The surface that this nanobody covered on its target, a helix-turn-helix DNA binding domain protein from Stormageddonvirus, was mostly helical, with a few loops at its edges. It presented a mixture of aromatic, aliphatic and charged side chains. Every structure and every change in binding described here came from calculation, not experiment.

Target sequence: MTATITEVSPQTVATARRALALIASEQRLIGYAEFGDLLTALGVEGVPPREHYSLRSRYLGHVLGAVGLENGRRGEPLLTAIVRHVVNGKLAEVNPKGYAWPVEQVYGLELSSNSAVAHSHREAERCHAHQWVL

Starting nanobody, numbered sequentially rather than by an antibody scheme: QVQLVESGGGLVQAGGSLRLSCAASGFTLSDVATRWYRQAPGKEREWVAAIILAKDSTYYADSVKGRFTISRDNAKNTVYLQMNSLKPEDTAVYYCNVNLMIGWGESEQYWGQGTQVTVSA

At the outset, the binder's CDR1 lay against the target's Arg73, Trp101, Glu104 and Gln105, CDR2 met target Leu69 and Gln105 to Tyr107, and CDR3 reached across to target His62 and Asn95. Each round mutated the current lead, the best design up to that point, and was compared with it. Mutations always refer to the binder.

Round 1 tested Gly105Asp in CDR3, which was predicted to destabilize the complex severely. The glycine had only grazed the target's Asn95, Lys97 and Gly98, and with aspartate the binder could not be placed with confidence. A nearby lysine might seem to invite an acid, but the loop may have depended on a backbone shape that glycine allowed.

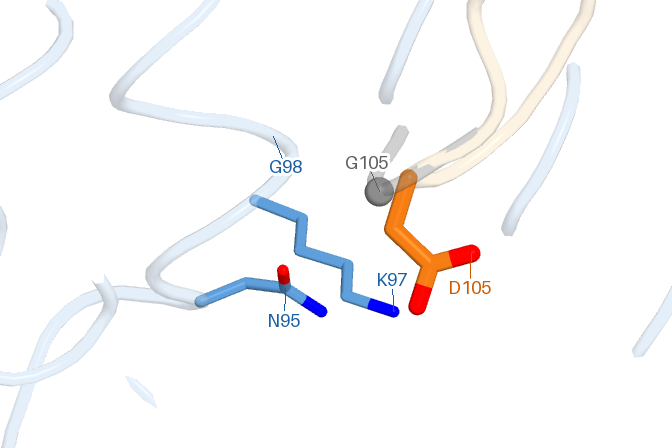
Gly105Asp near target Asn95, Lys97 and Gly98, with the old side chain in gray, the new one in orange and target residues in blue. Here and below, any dashes link polar atoms that lie close in one sampled model; the text counts only contacts that most of the models share.

In round 2, Met101Tyr in CDR3 reduced predicted binding. Methionine had rested against target Ile5, Gly61, His62, Gly65 and Trp101, and tyrosine kept all but Gly65. Some contacts formed elsewhere, but the binder's Ile102 lost its backbone hydrogen bond to target His62, and binder Trp104 left target Tyr32 and Gly61. The rigid ring probably displaced a loop that flexible methionine had suited.

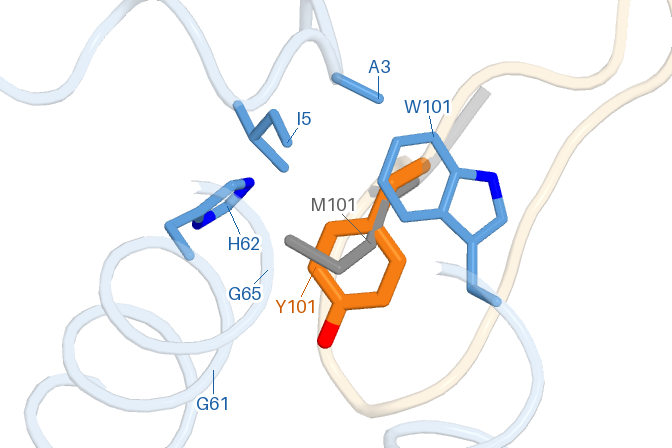
Met101Tyr among target Ile5, Gly61, His62, Gly65 and Trp101.

Round 3 combined Asp31Thr in CDR1 with Leu100Ile in CDR3, and predicted binding was essentially unchanged. Threonine gave up the aspartate's salt bridge to target Arg73, while isoleucine settled against target Ile5, where leucine had merely brushed target Trp101. Either both changes mattered little or they offset each other. The starting design remained the current lead.

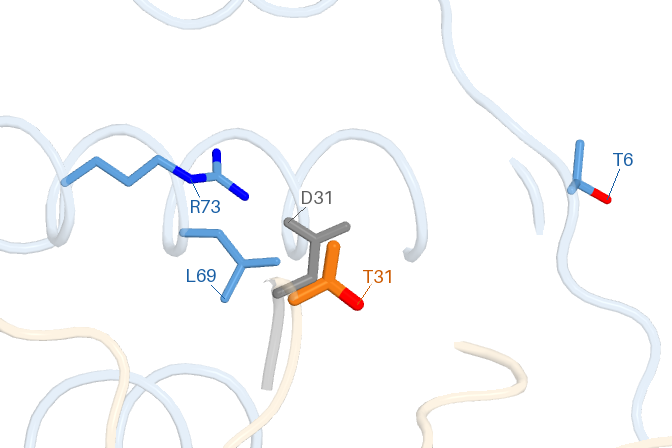
Asp31Thr with target Thr6, Leu69 and Arg73.

Gly105Ser, in round 4, was predicted to diminish binding sharply. Serine skimmed the same target residues as glycine, but the neighbors suffered: binder Met101 lost target Gly65, binder Ile102 lost its hydrogen bond to target His62, and binder Trp104 lost target Pro102. Such spreading effects from a small side chain suggested a change in loop conformation.

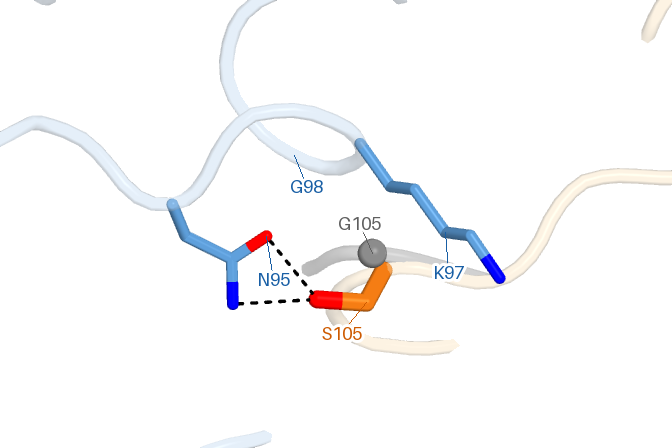
Gly105Ser beside target Asn95, Lys97 and Gly98.

Round 5 introduced Arg35Gln in CDR1, giving what was expected to be a much weaker binder. Arginine had formed salt bridges with the target's Glu104 and Glu110, and the glutamine variant had no reliable modelled position on the target. Shorter and neutral, glutamine presumably could not satisfy this acidic patch.

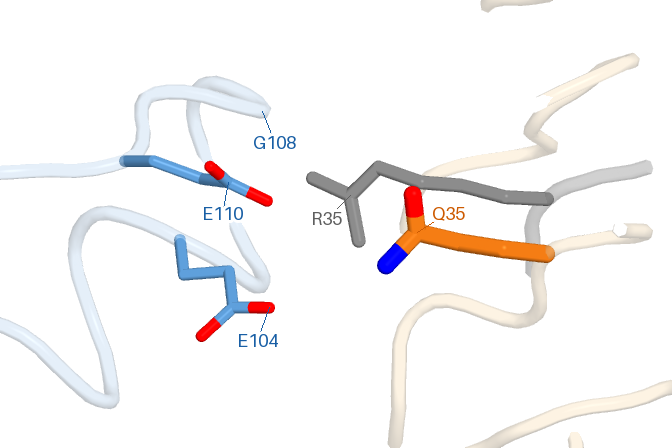
Arg35Gln with target Glu104, Gly108 and Glu110.

Round 6 paired Ala33Met in CDR1 with Gly105Pro in CDR3, and predicted binding improved. Methionine preserved alanine's packing and backbone hydrogen bond with target Gln105 and extended onto target Glu104. Proline pressed against target Asn95 and Lys97, which glycine had hardly reached, and may have fixed the loop in a suitable bend. Binder Trp104 shifted toward target Ser57 and Arg58, while the hydrogen bond from binder Ile102 to target His62 disappeared. Neither mutation could be credited alone, and both passed into the current lead.

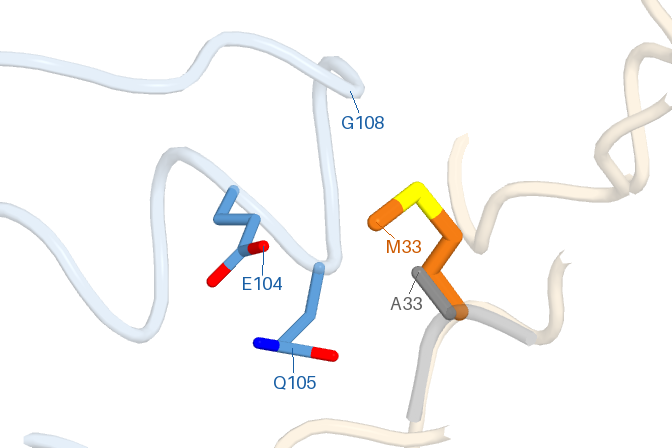
Ala33Met with target Glu104, Gln105 and Gly108.

In round 7, Ile52Thr in CDR2 was predicted to stabilize the complex. Isoleucine had leaned on target Val106 and Tyr107, whereas threonine hydrogen bonded to the backbone of Val106. Binder Ala54 lost its own backbone bond to that residue, but the exchange was evidently favorable in the model. Backbone groups at a helix end often lack partners, so a small hydroxyl side chain may have suited this spot. Thr52 was carried forward.

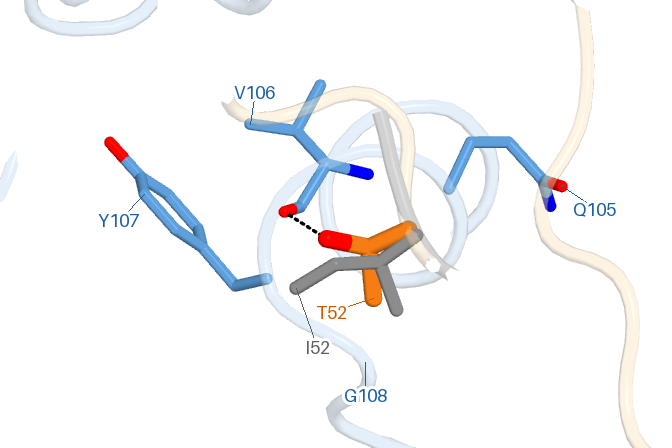
Ile52Thr beside target Gln105, Val106, Tyr107 and Gly108.

Round 8 made Met33Gln together with Thr52Ile, a pair predicted to be very harmful. Isoleucine restored the earlier packing and the bond from binder Ala54, at the price of threonine's hydrogen bond. Glutamine kept its hold on target Gln105 but replaced methionine's packing on target Glu104 with a hydrogen bond to its backbone. Undoing round 7 accounted for some of the loss, and the larger drop hinted that glutamine was also a poorer fit.

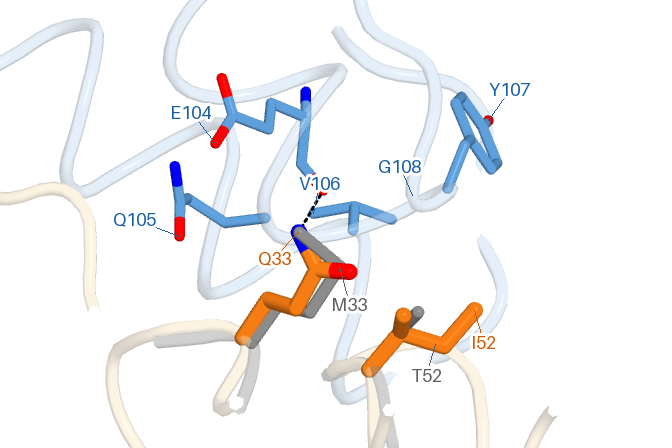
Met33Gln and Thr52Ile along target Glu104 to Gly108.

With Pro105Phe in round 9, predicted binding fell steeply. Phenylalanine kept proline's contact with target Asn95 but not with Lys97. Binder Trp104 lost both its packing on target Asn95 and the backbone hydrogen bond to target His62 that it made in the current lead. Binder Glu106 also lost its salt bridge to target Lys97, so the substitution appeared to unsettle the loop on either side.

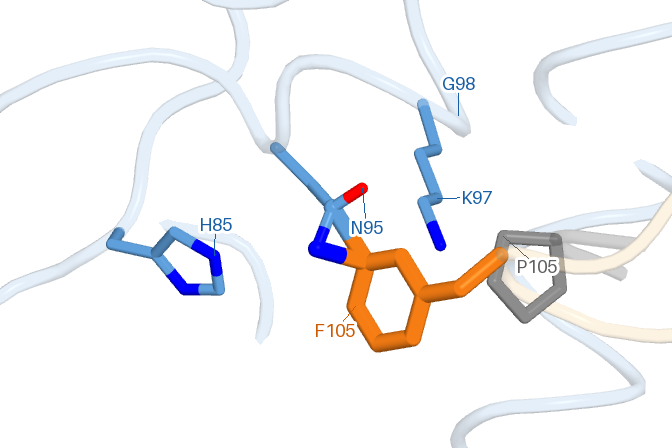
Pro105Phe with target His85, Asn95, Lys97 and Gly98.

Round 10 tried Pro105Asp, which was predicted to destabilize the complex strongly. Aspartate made only glancing contact where proline had packed, and the links from binder Trp104 to target His62 and from binder Glu106 to target Lys97 again vanished. Small, large and charged replacements had all fared poorly here, consistent with a need for backbone geometry that glycine and proline could provide.

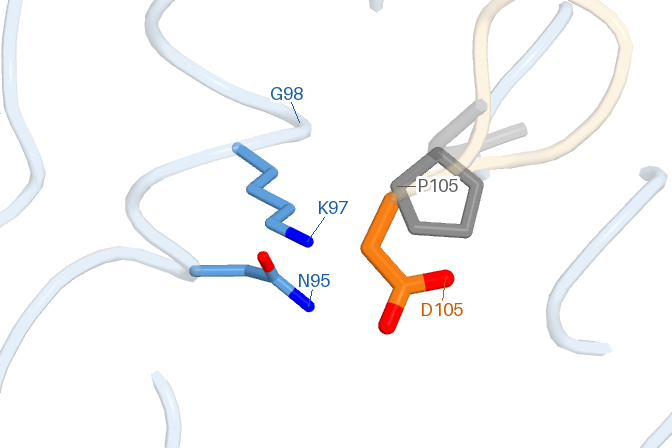
Pro105Asp near target Asn95, Lys97 and Gly98.

Leu100Gly, in round 11, was expected to yield a weaker binder. In the current lead, leucine rested on target Ile5, and glycine gave up that contact. Binder Met101 moved onto Ile5 and binder Ser30 gained a backbone hydrogen bond to target Arg73, without making up the difference. Lost hydrophobic bulk or added loop flexibility could have been responsible.

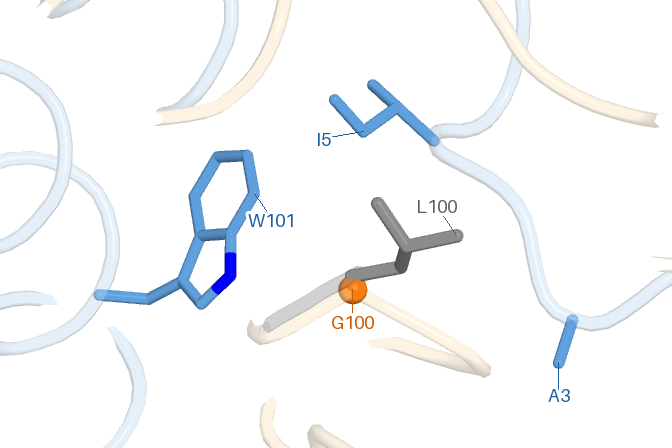
Leu100Gly with target Ala3, Ile5 and Trp101.

Round 12 tested Ile102His in CDR3, which was predicted to be harmless but no help. Isoleucine had scarcely touched target Arg58, while histidine lay against target Thr2 and made a backbone hydrogen bond to target His62. Extra contact with the target's N-terminal loop may have been worth little if that loop was mobile. The mutation was not kept.

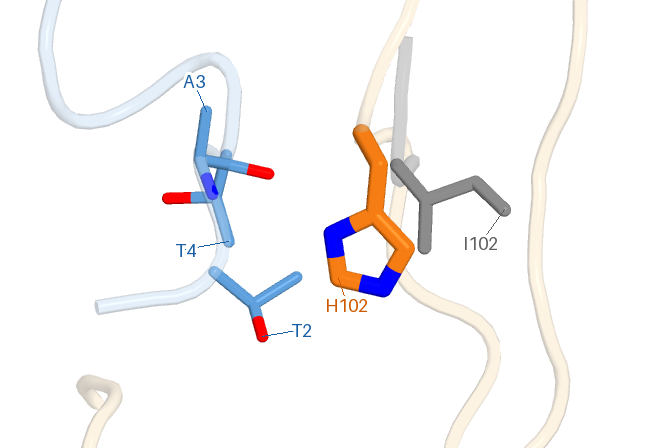
Ile102His near target Thr2, Ala3 and Thr4.

In round 13, Arg35Met was predicted to diminish binding. The salt bridges to target Glu104 and Glu110 were gone, and methionine found no lasting contact in their place. It offered much of arginine's length without its charge, so this result and the glutamine one both pointed to the positive charge as the important feature.

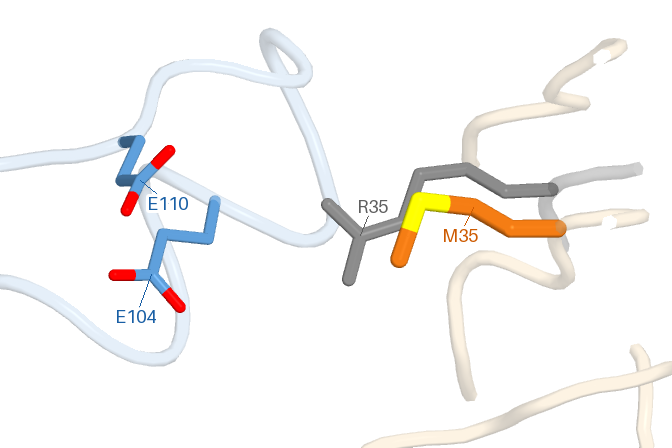
Arg35Met facing target Glu104 and Glu110.

Round 14 combined Ser30Ala in CDR1 with Ser107Asn in CDR3, and predicted binding stayed about level. Alanine, like serine, only brushed target Arg73. Asparagine made firmer contact with target Trp101 than serine had, but the pair brought no net benefit, and both serines were retained.

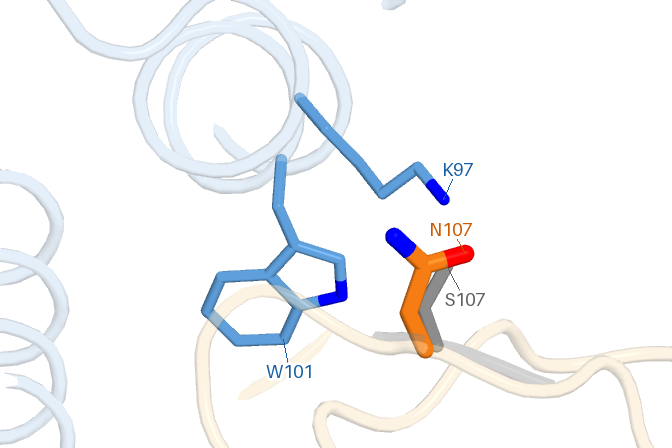
Ser107Asn beside target Lys97 and Trp101.

Trp104Lys, in round 15, greatly reduced predicted binding. This CDR3 tryptophan had spread across target Ser57, Gly61, His62, Asn95 and Gly98, and lysine kept only the backbone hydrogen bond to His62. Binder Pro105 and Glu106 also lost their grip on target Lys97. Glycines leave room on a helix surface for a broad ring, and a slender, charged chain probably could not fill it.

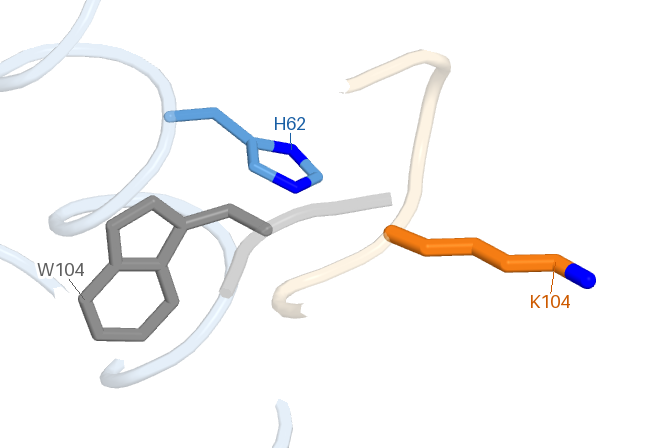
Trp104Lys with target His62, the old binder laid onto the new pose.

Round 16 introduced Tyr110Trp at the end of CDR3, which was predicted to be harmful. Neither aromatic residue touched the target consistently. Elsewhere, binder Met101 lost contact with target His62 and binder Asn99 gained packing on target Glu104. The contacts offered no clear explanation.

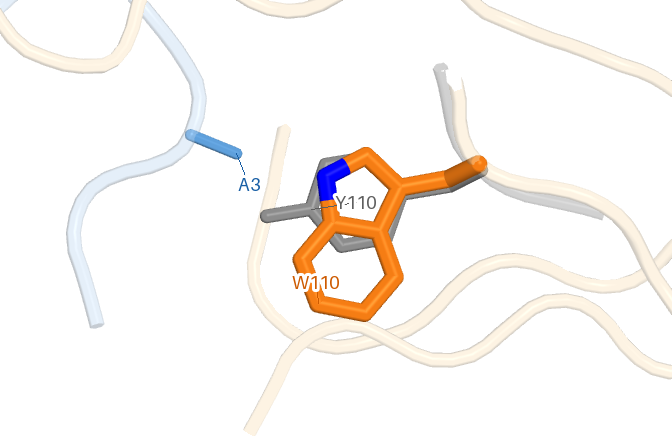
Tyr110Trp with target Ala3.

In round 17, Ser107Trp produced what was expected to be a weaker binder. Tryptophan packed against target Trp101, which serine had only skimmed, and binder Glu106 added packing on target Lys97. These gains did not explain the decline, though a bulky ring may have strained the loop. As with asparagine, closer contact here did not improve the prediction.

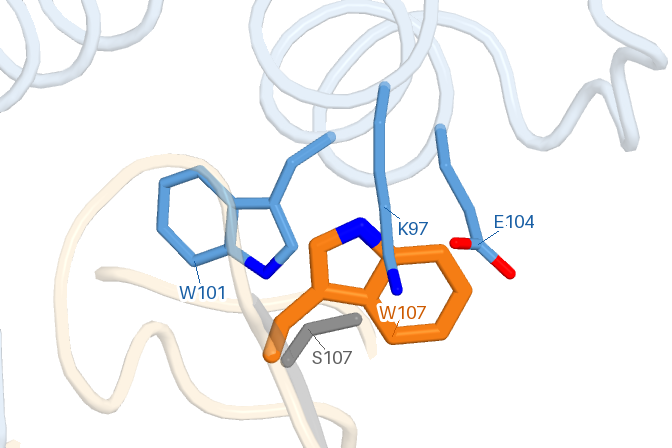
Ser107Trp with target Lys97, Trp101 and Glu104.

Round 18 tested Gln109Arg in CDR3, which was predicted to boost binding. Glutamine had made no persistent contact, whereas arginine reached target Glu104 and Glu110 and formed salt bridges with them. Binder Arg35 kept its own bridges and gained packing on Glu104. The acidic patch apparently had room for another positive partner, and Arg109 joined the current lead.

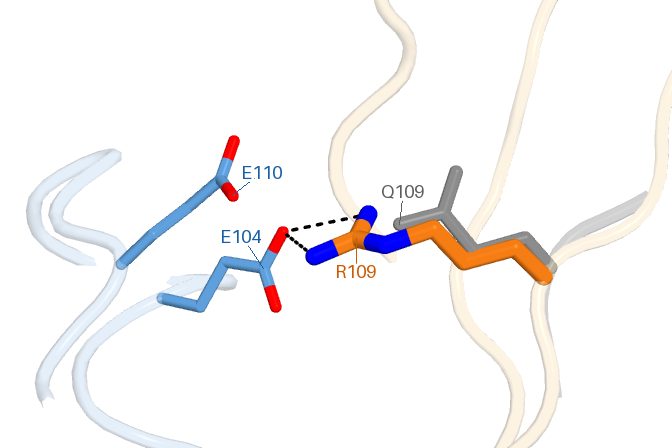
Gln109Arg facing target Glu104 and Glu110.

That design was the best overall, carrying Ala33Met, Ile52Thr, Gly105Pro and Gln109Arg. Its interface was modelled with confidence, and its predicted binding was much stronger than that of the starting nanobody.

Final sequence: QVQLVESGGGLVQAGGSLRLSCAASGFTLSDVMTRWYRQAPGKEREWVAAITLAKDSTYYADSVKGRFTISRDNAKNTVYLQMNSLKPEDTAVYYCNVNLMIGWPESERYWGQGTQVTVSA

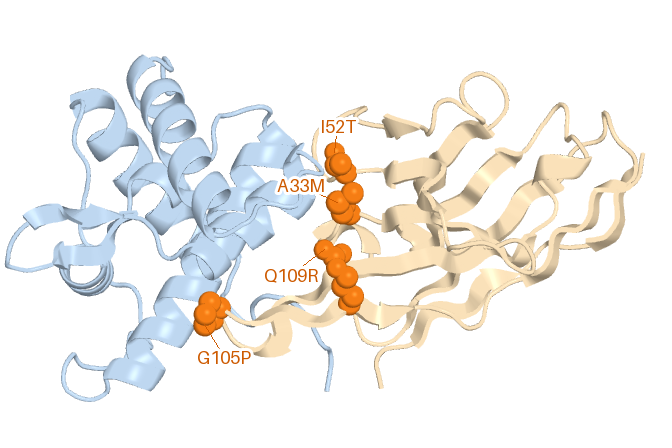
The whole final complex, with the target in pale blue, the binder in pale orange and the side chains that differ from the start as orange spheres.

Taken together, the predictions favored long, positively charged side chains at binder positions 35 and 109, facing target Glu104 and Glu110. They favored a broad aromatic ring at binder position 104, over target Gly61, His62 and Gly98, and a small hydrogen-bonding threonine at 52, against the backbone of target Val106. Proline at binder position 105 and methionine at 33 were favored as a pair, packing on target Asn95 and Lys97 and on target Glu104 and Gln105, respectively. Near target Ile5 and Trp101, the preference was for an aliphatic side chain at binder position 100 and flexible methionine at 101. Binder Leu53, Asn99 and Glu106 also supported the final interface but were never varied.

The changes to avoid, by these predictions, were removing the charge at binder position 35, putting serine, aspartate or phenylalanine at 105, replacing the ring at 104 with lysine, and reducing 100 to glycine. Larger aromatic side chains at 101, 107 and 110 were also disfavored. Added contact alone was a poor guide, and the favored designs matched the target's charges and backbone groups while apparently preserving a workable shape for CDR3.